The binder, a nanobody, covered a patch of β-strands and a neighbouring helical stretch on a nucleic acid-binding protein from Ceratobasidium sp. AG-Ba. The strands offered a tyrosine, a methionine and leucines, bordered by charged side chains of both signs. All structures and binding outcomes here were computed, and none was measured in an experiment.

Target sequence, possibly one domain of the protein: MLAAALRTARLNARPHTPAARGFARLTIVGHLGADPEIRTTKTDRQYMSYIVATKGRLPPPAPDGTRQEPTTTWHRVYAFNESQAEYLQKLTKGSLVYVEAEYELREPVSGASPDSPEAQRQVFLRQEKIMLLKRSERSGERE

Starting nanobody: QVQLQESGGGLVQAGGSLRLSCAASGNITSNTPVGWYRQAPGKEREFVAAILRGDFTLYADSVKGRFTISRDNAKNTVYLQMNSLKPEDTAVYYCASDGLDYWGQGTQVTVSS

Predicted complex (target, then binder):
């Protein structure tokens, strides 16, 4: 079985994936904010993590005619499909990517420090698909 | 696993048109992102156009307004309609899908002036 088919089959074979359950998906086109990195879960399993930057719509000029810049949103994405680990490790900061991710809002962790991200409701994005659109112009991207 | 095959390249004069095809060996759906890329001799492969989930399309700045990407799911094929071709468009053109970096032989497009 080819790697893509194995990835799809394993995703579709996840425990308790009922045929009729709802879902939420986020589609992102943006630039990597850093090279993707390996991370470890609390149960000592490895996954990949990366950030995709997107800019919002160009705002209208201020009342005085001054040009305004769009805001940047940083989307952290987690990838648990081991078959794509090598693909992700070859991506570099600044690369333009297309990402489809399952979207989830997670409740704050009880007892977290007030200044920590865990003290707030957090968006969690689990990668389903990624496609490199344009490589970074940065030469020597190796980690 | 879907394998992709490019065709439709050829020699054309500047200002002419060509339509490239990316045929899939397995079923593709409107959920399957497909991209077109090109590589001129001595240059790095560059992004040209993509058709994404829901038929959302993206184009490199150098081809916007001249190239149109489209999909025919009944034929398992993605097309790149290239109009107003310029000598700078001369390259081997490749199609690829998400997640894996598989490159076939591509299809040569040569634009003479």
């Amino acid at each position: 079985m080819l790697a893509a088919a194995l990835r799809t089959a394993r995703l579709n074979a996840r425990p308790h994936t009922p045929a009729a359950r709802g879902f939420a998906r986020l589609t992102i086109v943006g630039h990597l904010g850093a090279d993707p990195e390996i991370r470890t879960t609390k149960t000592d399993r490895q996954y990949m993590s990366y950030i995709v930057a997107t800019k919002g719509r160009l705002p209208p000029p201020a009342p005085d005619g001054t040009r305004q810049e769009p805001t940047t949103t940083w989307h952290r994405v987690y990838a648990f499909n081991e078959s794509q680990a090598e693909y992700l490790q070859k991506l570099t900061k600044g690369s333009l990517v297309y990402v489809e991710a399952e979207y989830e809002l997670r409740e704050p962790v009880s007892g977290a420090s007030p200044d920590s991200p865990e003290a707030q409701r957090q968006v969690f994005l689990r990668q389903e698909k990624i496609m490199l659109l344009k490589r970074s112009e940065r030469s020597g991207e190796r980690e | 696993q879907v394998q992709l095959q490019e065709s439709g390249g050829g020699l054309v004069q500047a200002g002419g048109s060509l339509r490239l095809s990316c045929a899939a060996s397995g079923n593709i759906t409107s959920n399957t992102p497909v991209g077109w890329y090109r590589q001129a001799p001595g240059k790095e492969r560059e992004f040209v156009a993509a058709i994404l989930r829901g038929d959302f399309t993206l184009y490199a700045d150098s081809v916007k307004g001249r190239f149109t990407i489209s999909r025919d799911n009944a034929k398992n094929t993605v097309y790149l309609q290239m109009n107003s071709l310029k000598p700078e468009d001369t390259a081997v053109y490749y199609c690829a899908s998400d997640g894996l970096d598989y490159w076939g032989q591509g299809t040569q497009v040569t634009v003479s002036s």

Residues are numbered sequentially along each chain, not by an antibody scheme.

In the starting model, the binder's CDR1 laid Pro33 against the target's Tyr98, Lys129 and Met131. In CDR2, Leu52 met the same tyrosine and Arg53 formed a salt bridge with the target's Glu100. In CDR3, Gly99 made a backbone hydrogen bond with the target's Ile130. The framework also took part: Tyr37 hydrogen-bonded to the backbone of the target's Leu132, and Phe47 rested on its Leu133. Each candidate was made from, and compared with, the working design, meaning the best one at that point.

## Candidate 1: G35R

G35R, in CDR1, gave a much poorer predicted binder and was dropped. Gly35 had only grazed the target's Met131, and with arginine there the complex could not be modelled reliably. A long, charged side chain probably had no room so near this nonpolar part of the strand.

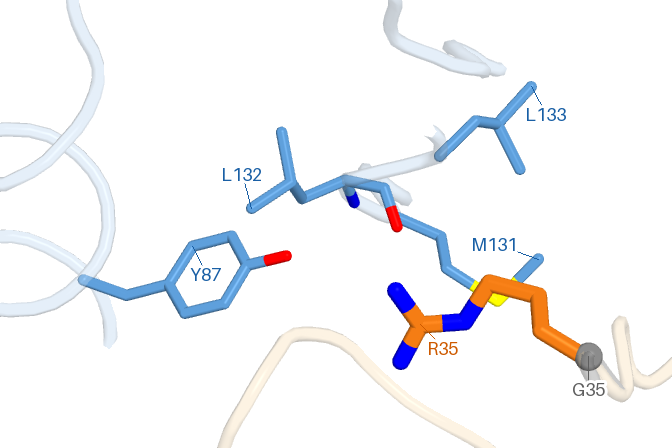
G35R laid onto the earlier design's pose near the target's Tyr87, Met131, Leu132 and Leu133, with the old side chain gray, the new one orange and target residues blue. The close-ups each come from a single predicted structure, whose polar contacts are dashed; the discussion ignores those that don't recur across predictions.

## Candidate 2: L100T

With L100T in CDR3, the nanobody was a better predicted binder, and this became the working design. Leucine and threonine both made only slight contact with the target's Tyr87. Elsewhere, the binder's Asn31 lost a backbone hydrogen bond to the target's Lys129, and its Leu58 left the target's Val29. These contacts did not explain the gain, though a smaller, more polar residue may suit a position with so little to bury against.

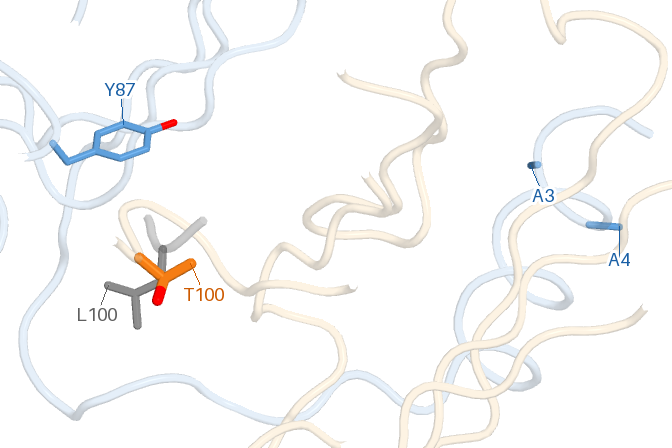
L100T with the target's Ala3, Ala4 and Tyr87.

## Candidate 3: L52V

The CDR2 mutation L52V produced a better predicted binder and was carried forward. Valine kept leucine's contact with the target's Tyr98. The binder's Leu58 now reached that ring too, while Pro33 drew away from it. The shorter side chain may have let CDR2 settle more closely around the tyrosine while staying nonpolar.

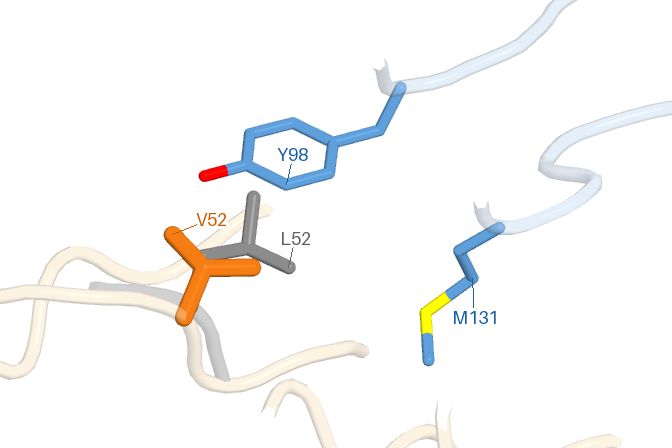
L52V with the target's Tyr98 and Met131.

## Candidate 4: P33W/G99I

Combining P33W in CDR1 with G99I in CDR3 made a far poorer predicted binder, so neither was kept. Pro33 had lain against the target's Lys129 and Met131, and Gly99 had bonded to the backbone of Ile130 between them. No dependable binding arrangement emerged for the variant. Added bulk against this strand was a plausible cause, but the two mutations could not be judged separately.

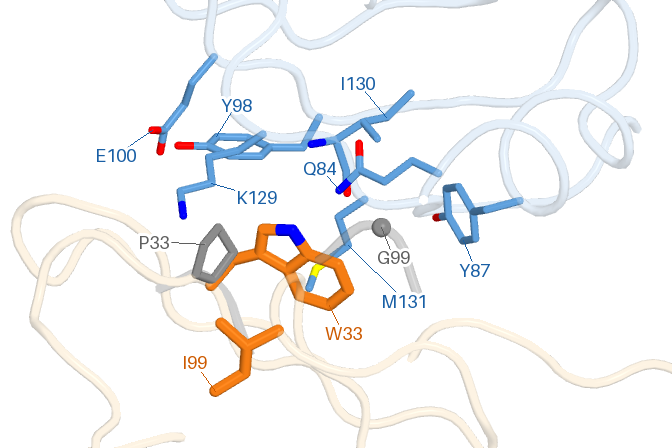
P33W/G99I laid onto the earlier design's pose, with target residues including Tyr87, Tyr98, Lys129, Ile130 and Met131.

## Candidate 5: N31D

N31D, in CDR1, left the nanobody about as good a predicted binder as the working design, which stayed in place. Aspartate, like asparagine, only brushed the target's Lys129. The new negative charge formed no salt bridge with the lysine, presumably because it sat too far out at the rim.

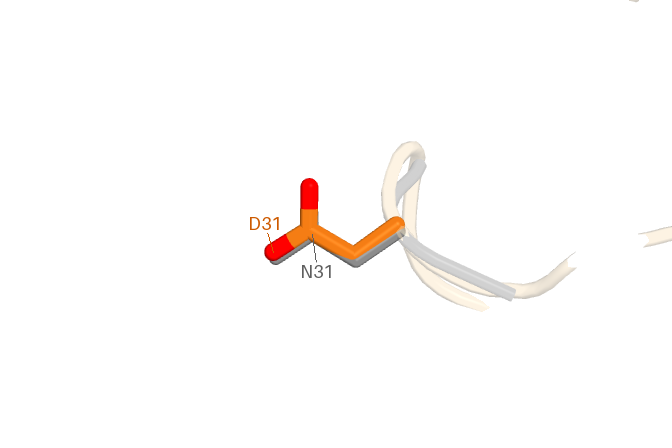
N31D, with no target residue close enough to be drawn.

## Candidate 6: P33R

A much poorer predicted binder resulted from P33R in CDR1, and it was discarded. Proline's compact ring had fitted against the target's Lys129 and Met131, whereas the arginine variant could not be placed on the target with confidence. Arginine's length, or its positive charge beside the lysine, may have been responsible.

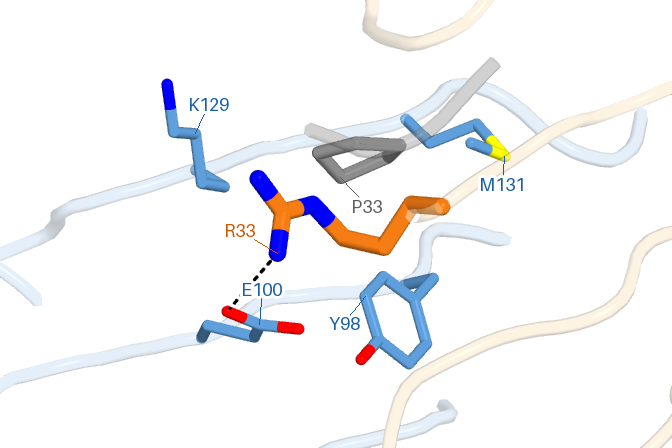
P33R with the target's Tyr98, Glu100, Lys129 and Met131.

## Candidate 7: G99W

Placing G99W in CDR3 yielded a far poorer predicted binder, and glycine stayed. Tryptophan preserved the backbone hydrogen bond with the target's Ile130 and added contact with that residue, Ser83, Gln84 and Tyr87. The binder's Asp101, however, lost touch with the target's Lys90. More contact did not mean a better fit: the large ring may have wedged CDR3 away from its preferred position.

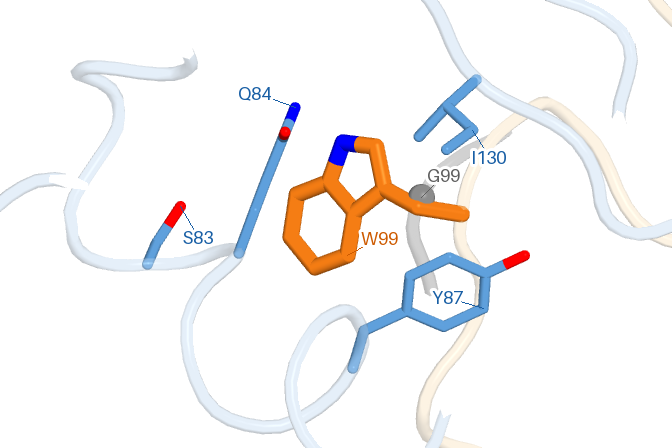
G99W with the target's Ser83, Gln84, Tyr87 and Ile130.

## Candidate 8: A50G/F56S

The CDR2 pair A50G/F56S gave a better predicted binder and became the working design. Position 50 only skimmed the target's Met131 before and after, and position 56 had no consistent target contact as either residue. The new interactions appeared in CDR3, where Asp98 gained hydrogen bonds to the target's Gln84 and a salt bridge with its Lys129. Trimming CDR2 may have let the whole nanobody seat differently, but neither mutation was tested alone.

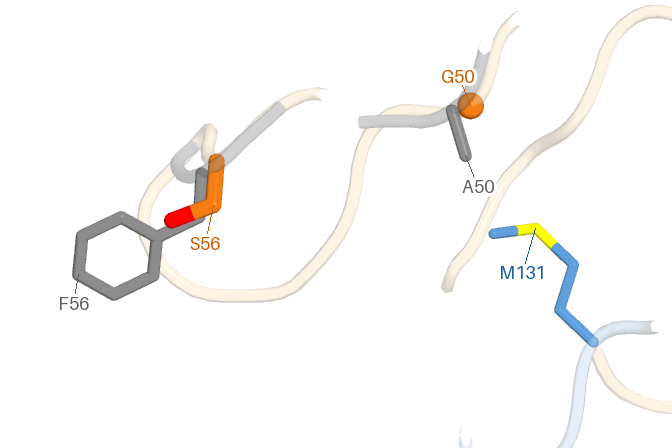
A50G/F56S with the target's Met131.

## Candidate 9: R53H/D98L

R53H in CDR2 together with D98L in CDR3 made a much poorer predicted binder, and both were rejected. Arg53 had paired with the target's Glu100, while Asp98 had engaged the target's Gln84, Lys129 and Ile130 backbone. The variant had no trustworthy modelled complex. Histidine is shorter than arginine and mostly neutral, and a leucine side chain cannot hydrogen-bond, so either mutation could have contributed.

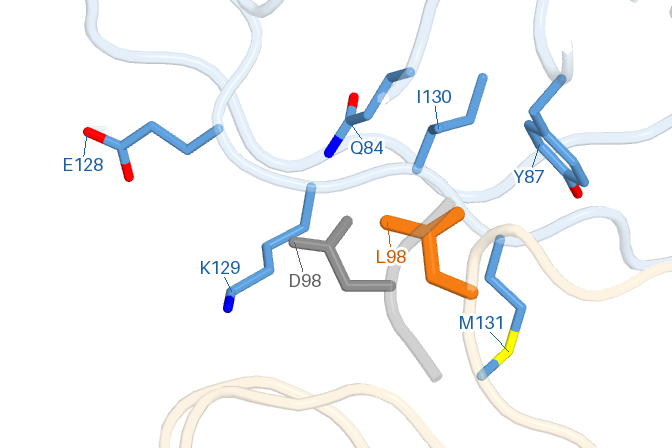
D98L, one mutation of the pair, with target residues including Gln84, Lys129 and Ile130.

## Candidate 10: G99Y

The nanobody carrying G99Y in CDR3 was a far poorer predicted binder and was set aside. Tyrosine leaned against the target's Gln84 and Tyr87, but glycine's backbone bond with Ile130 was gone. The binder's neighbouring Asp98 also lost its links to Gln84 and its salt bridge with the target's Lys129. Since tryptophan had fared badly even with the backbone bond intact, bulk or the loss of glycine's flexibility was the likelier shared cause.

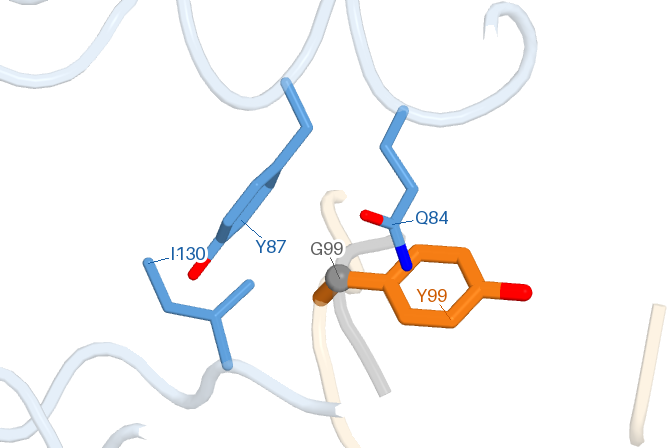
G99Y with the target's Gln84, Tyr87 and Ile130.

## Candidate 11: D101S

D101S, in CDR3, was neither a better nor a poorer predicted binder to any clear degree, and it was not adopted. Aspartate had rested on the target's Tyr87 and formed a salt bridge with its Lys90. Serine instead hydrogen-bonded to the Tyr87 backbone. The binder's Asp98 also lost several interactions, including its salt bridge with the target's Lys129. Either the new bond compensated or these charge pairs were individually worth little.

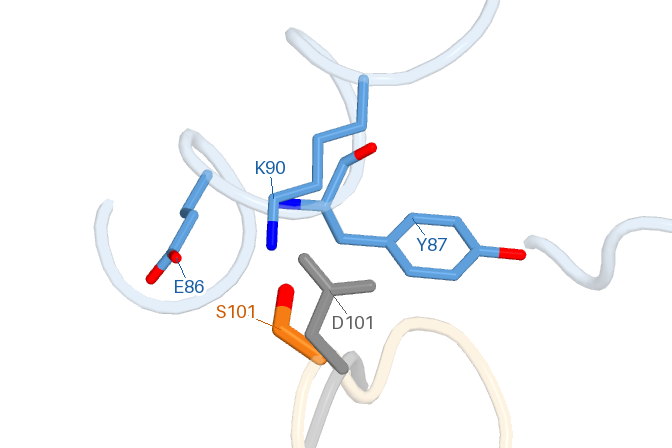
D101S with the target's Glu86, Tyr87 and Lys90.

## Candidate 12: N31H/D101Y

Pairing N31H in CDR1 with D101Y in CDR3 gave a poorer predicted binder, leaving the working design unchanged. Histidine remained as marginal to the target's Lys129 as asparagine had been. Tyrosine lay against the target's Tyr87 and Lys90 without aspartate's salt bridge. Serine had given up that bridge at no clear cost, so the ring's size was a possible cause, although an effect of His31 could not be excluded.

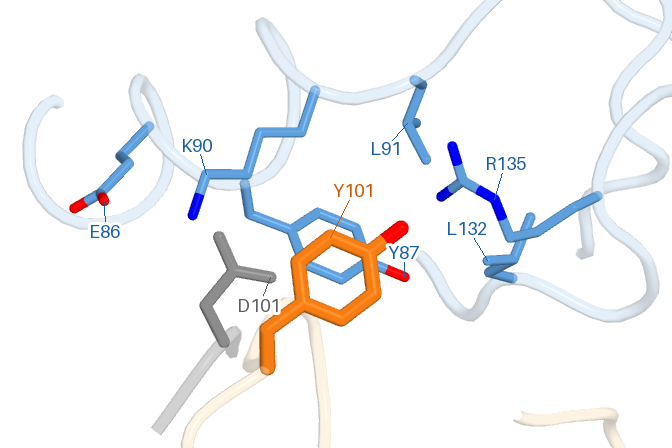
D101Y, one mutation of the pair, with target residues including Tyr87, Lys90 and Leu132.

## Candidate 13: R53L

On its own, R53L in CDR2 produced a poorer predicted binder and was not kept. Leucine still touched the target's Glu100 but lost the salt bridge and the contact with its Arg25. The binder's Asp98 also lost its backbone hydrogen bond to the target's Gln84. Arg53 had sat close to the positive Arg25, yet its pairing with the glutamate apparently outweighed any repulsion.

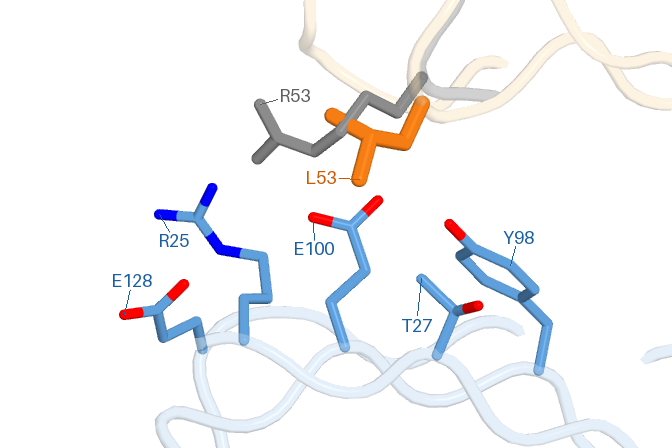
R53L with target residues including Arg25, Tyr98, Glu100 and Glu128.

## Candidate 14: P33A

With P33A in CDR1, the design was a comparable predicted binder, and proline was retained. Alanine kept contact with the target's Lys129 but not its Met131. The binder's Asn31 and Arg45 gained backbone hydrogen bonds to the target's Lys129 and Arg135 respectively, and Arg53 gained a salt bridge with the target's Glu128. Meanwhile the binder's Tyr37 lost its bond to the target's Leu132, and Asp98 its salt bridge with Lys129. Set beside P33R, this suggested that a small, uncharged side chain mattered more than proline itself.

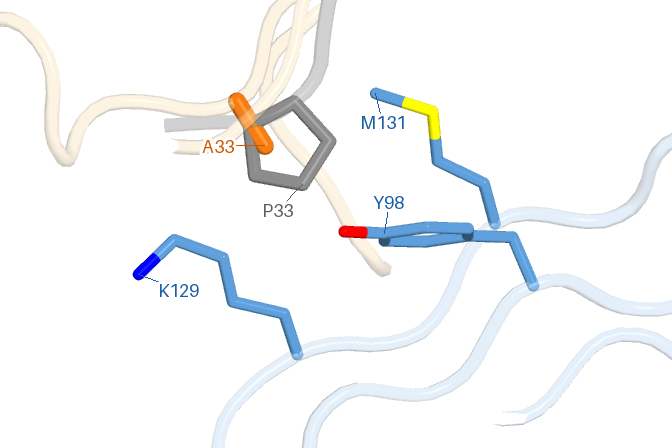
P33A with the target's Tyr98, Lys129 and Met131.

## Candidate 15: R53G

R53G, in CDR2, made the nanobody a much poorer predicted binder and was discarded. Glycine offered the target's Glu100 a backbone hydrogen bond in place of arginine's salt bridge and side-chain contact. The binder's Asp98 also lost some of its bonds to the target's Gln84, Lys129 and Ile130. The drop was larger than with leucine, suggesting that both charge and side-chain bulk counted here, though glycine may also have loosened the loop.

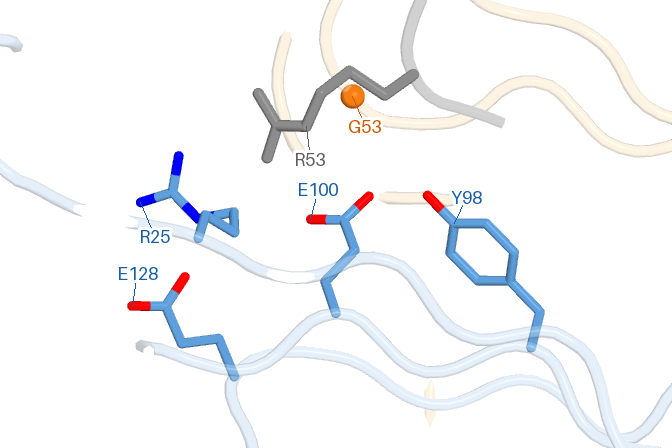
R53G with the target's Arg25, Tyr98, Glu100 and Glu128.

## Candidate 16: G35F/D98G

A far poorer predicted binder came from G35F in CDR1 combined with D98G in CDR3, and neither went forward. The pair put a large ring where glycine had just reached the target's Met131, and removed the side chain that had engaged the target's Gln84 and Lys129. How the variant would sit could not be predicted reliably. Crowding at position 35 would fit the G35R result, but losing the aspartate may have mattered as well.

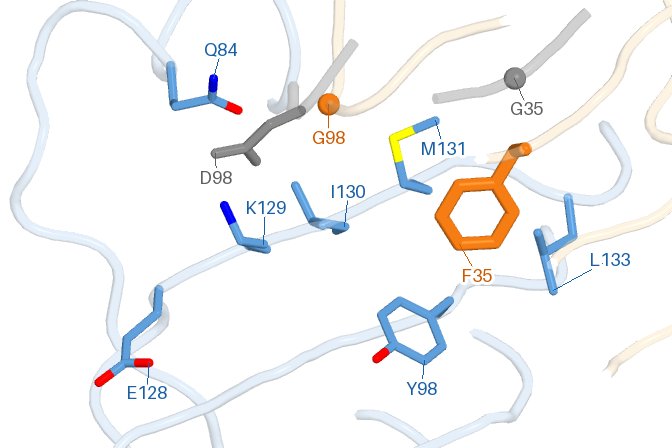
G35F/D98G with target residues including Gln84, Lys129, Ile130 and Met131.

## Candidate 17: P33R/R53S

P33R in CDR1 with R53S in CDR2 was a much poorer predicted binder and was rejected. Arg33 took over the salt bridge with the target's Glu100 and touched its Lys129, but lacked proline's contact with Met131. Ser53 only grazed the target's Tyr98 and Glu100. The binder's Asn31 gained a backbone bond to Lys129, while Asp98 lost its hydrogen bonds to the target's Gln84 and Ile130. Supplying the positive charge from another loop evidently did not replace the original arrangement.

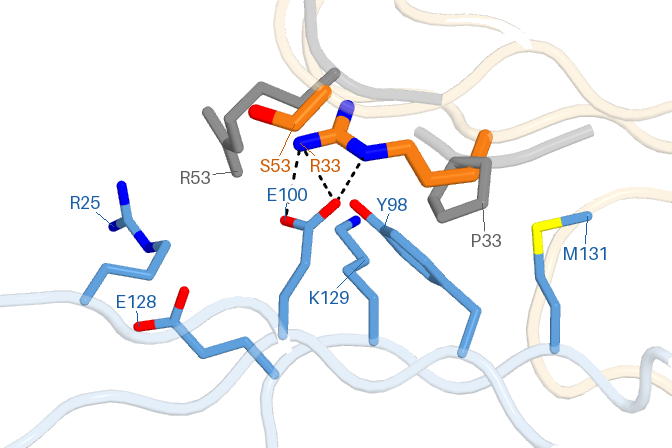
P33R/R53S with target residues including Tyr98, Glu100, Lys129 and Met131.

## Candidate 18: V52Y/R53K

The adjacent CDR2 mutations V52Y/R53K gave a far poorer predicted binder and were dropped. Valine had sat against the target's Tyr98 and arginine had paired with its Glu100, but the variant's placement was too uncertain to assign contacts. Tyrosine may have crowded a site where valine had outdone leucine, and lysine keeps arginine's charge without its broad hydrogen-bonding group. Their separate effects were unknown.

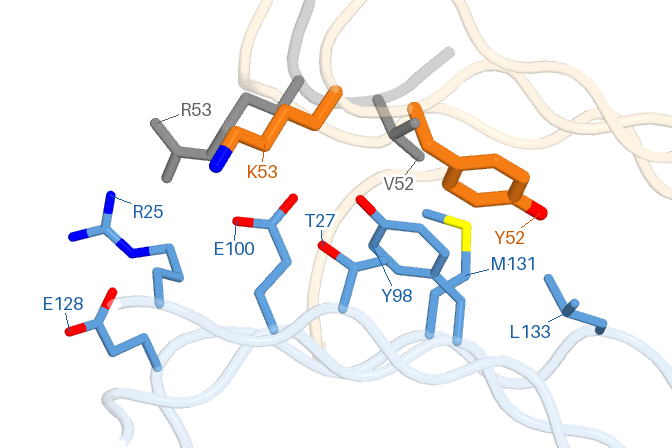
V52Y/R53K with target residues including Arg25, Tyr98, Glu100 and Met131.

## The resulting design

The best design overall was candidate 8, carrying A50G/L52V/F56S/L100T. It was a far better predicted binder than the starting nanobody, although its modelled interface was only moderately confident.

Final sequence: QVQLQESGGGLVQAGGSLRLSCAASGNITSNTPVGWYRQAPGKEREFVAGIVRGDSTLYADSVKGRFTISRDNAKNTVYLQMNSLKPEDTAVYYCASDGTDYWGQGTQVTVSS

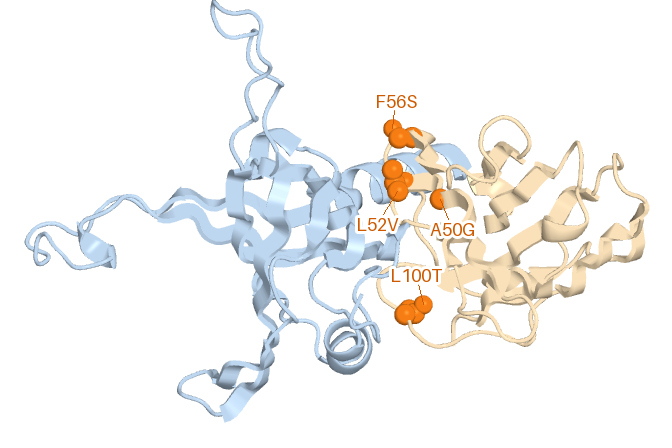
The whole final complex, with the target pale blue, the binder pale orange and the side chains that differ from the start as orange spheres.

## What the predictions favored

The predictions favored a close fit along the target strand from Lys129 to Leu133. On the binder, that meant glycine at 99 for the backbone bond with the target's Ile130, glycine at 35, and a small residue such as proline or alanine at 33. Valine at 52 and Leu58 covered the target's Tyr98. The framework's Tyr37, Phe47 and Glu44, none of them varied, met the target's Leu132, Leu133 and Arg135 respectively.

Among the binder's polar positions, arginine at 53, facing the target's Glu100, had the clearest support. Asp98 suited the target's Gln84 and Lys129, but was only replaced alongside other mutations. Position 101 accepted aspartate or serine, and position 31 asparagine or aspartate.

Every retained mutation made a side chain smaller, including threonine at 100 and the glycine and serine pair at 50 and 56, and none added a direct contact of its own. The predictions argued against bulky residues at binder positions 33, 35 and 99, even where they touched more of the target, and against giving up Arg53.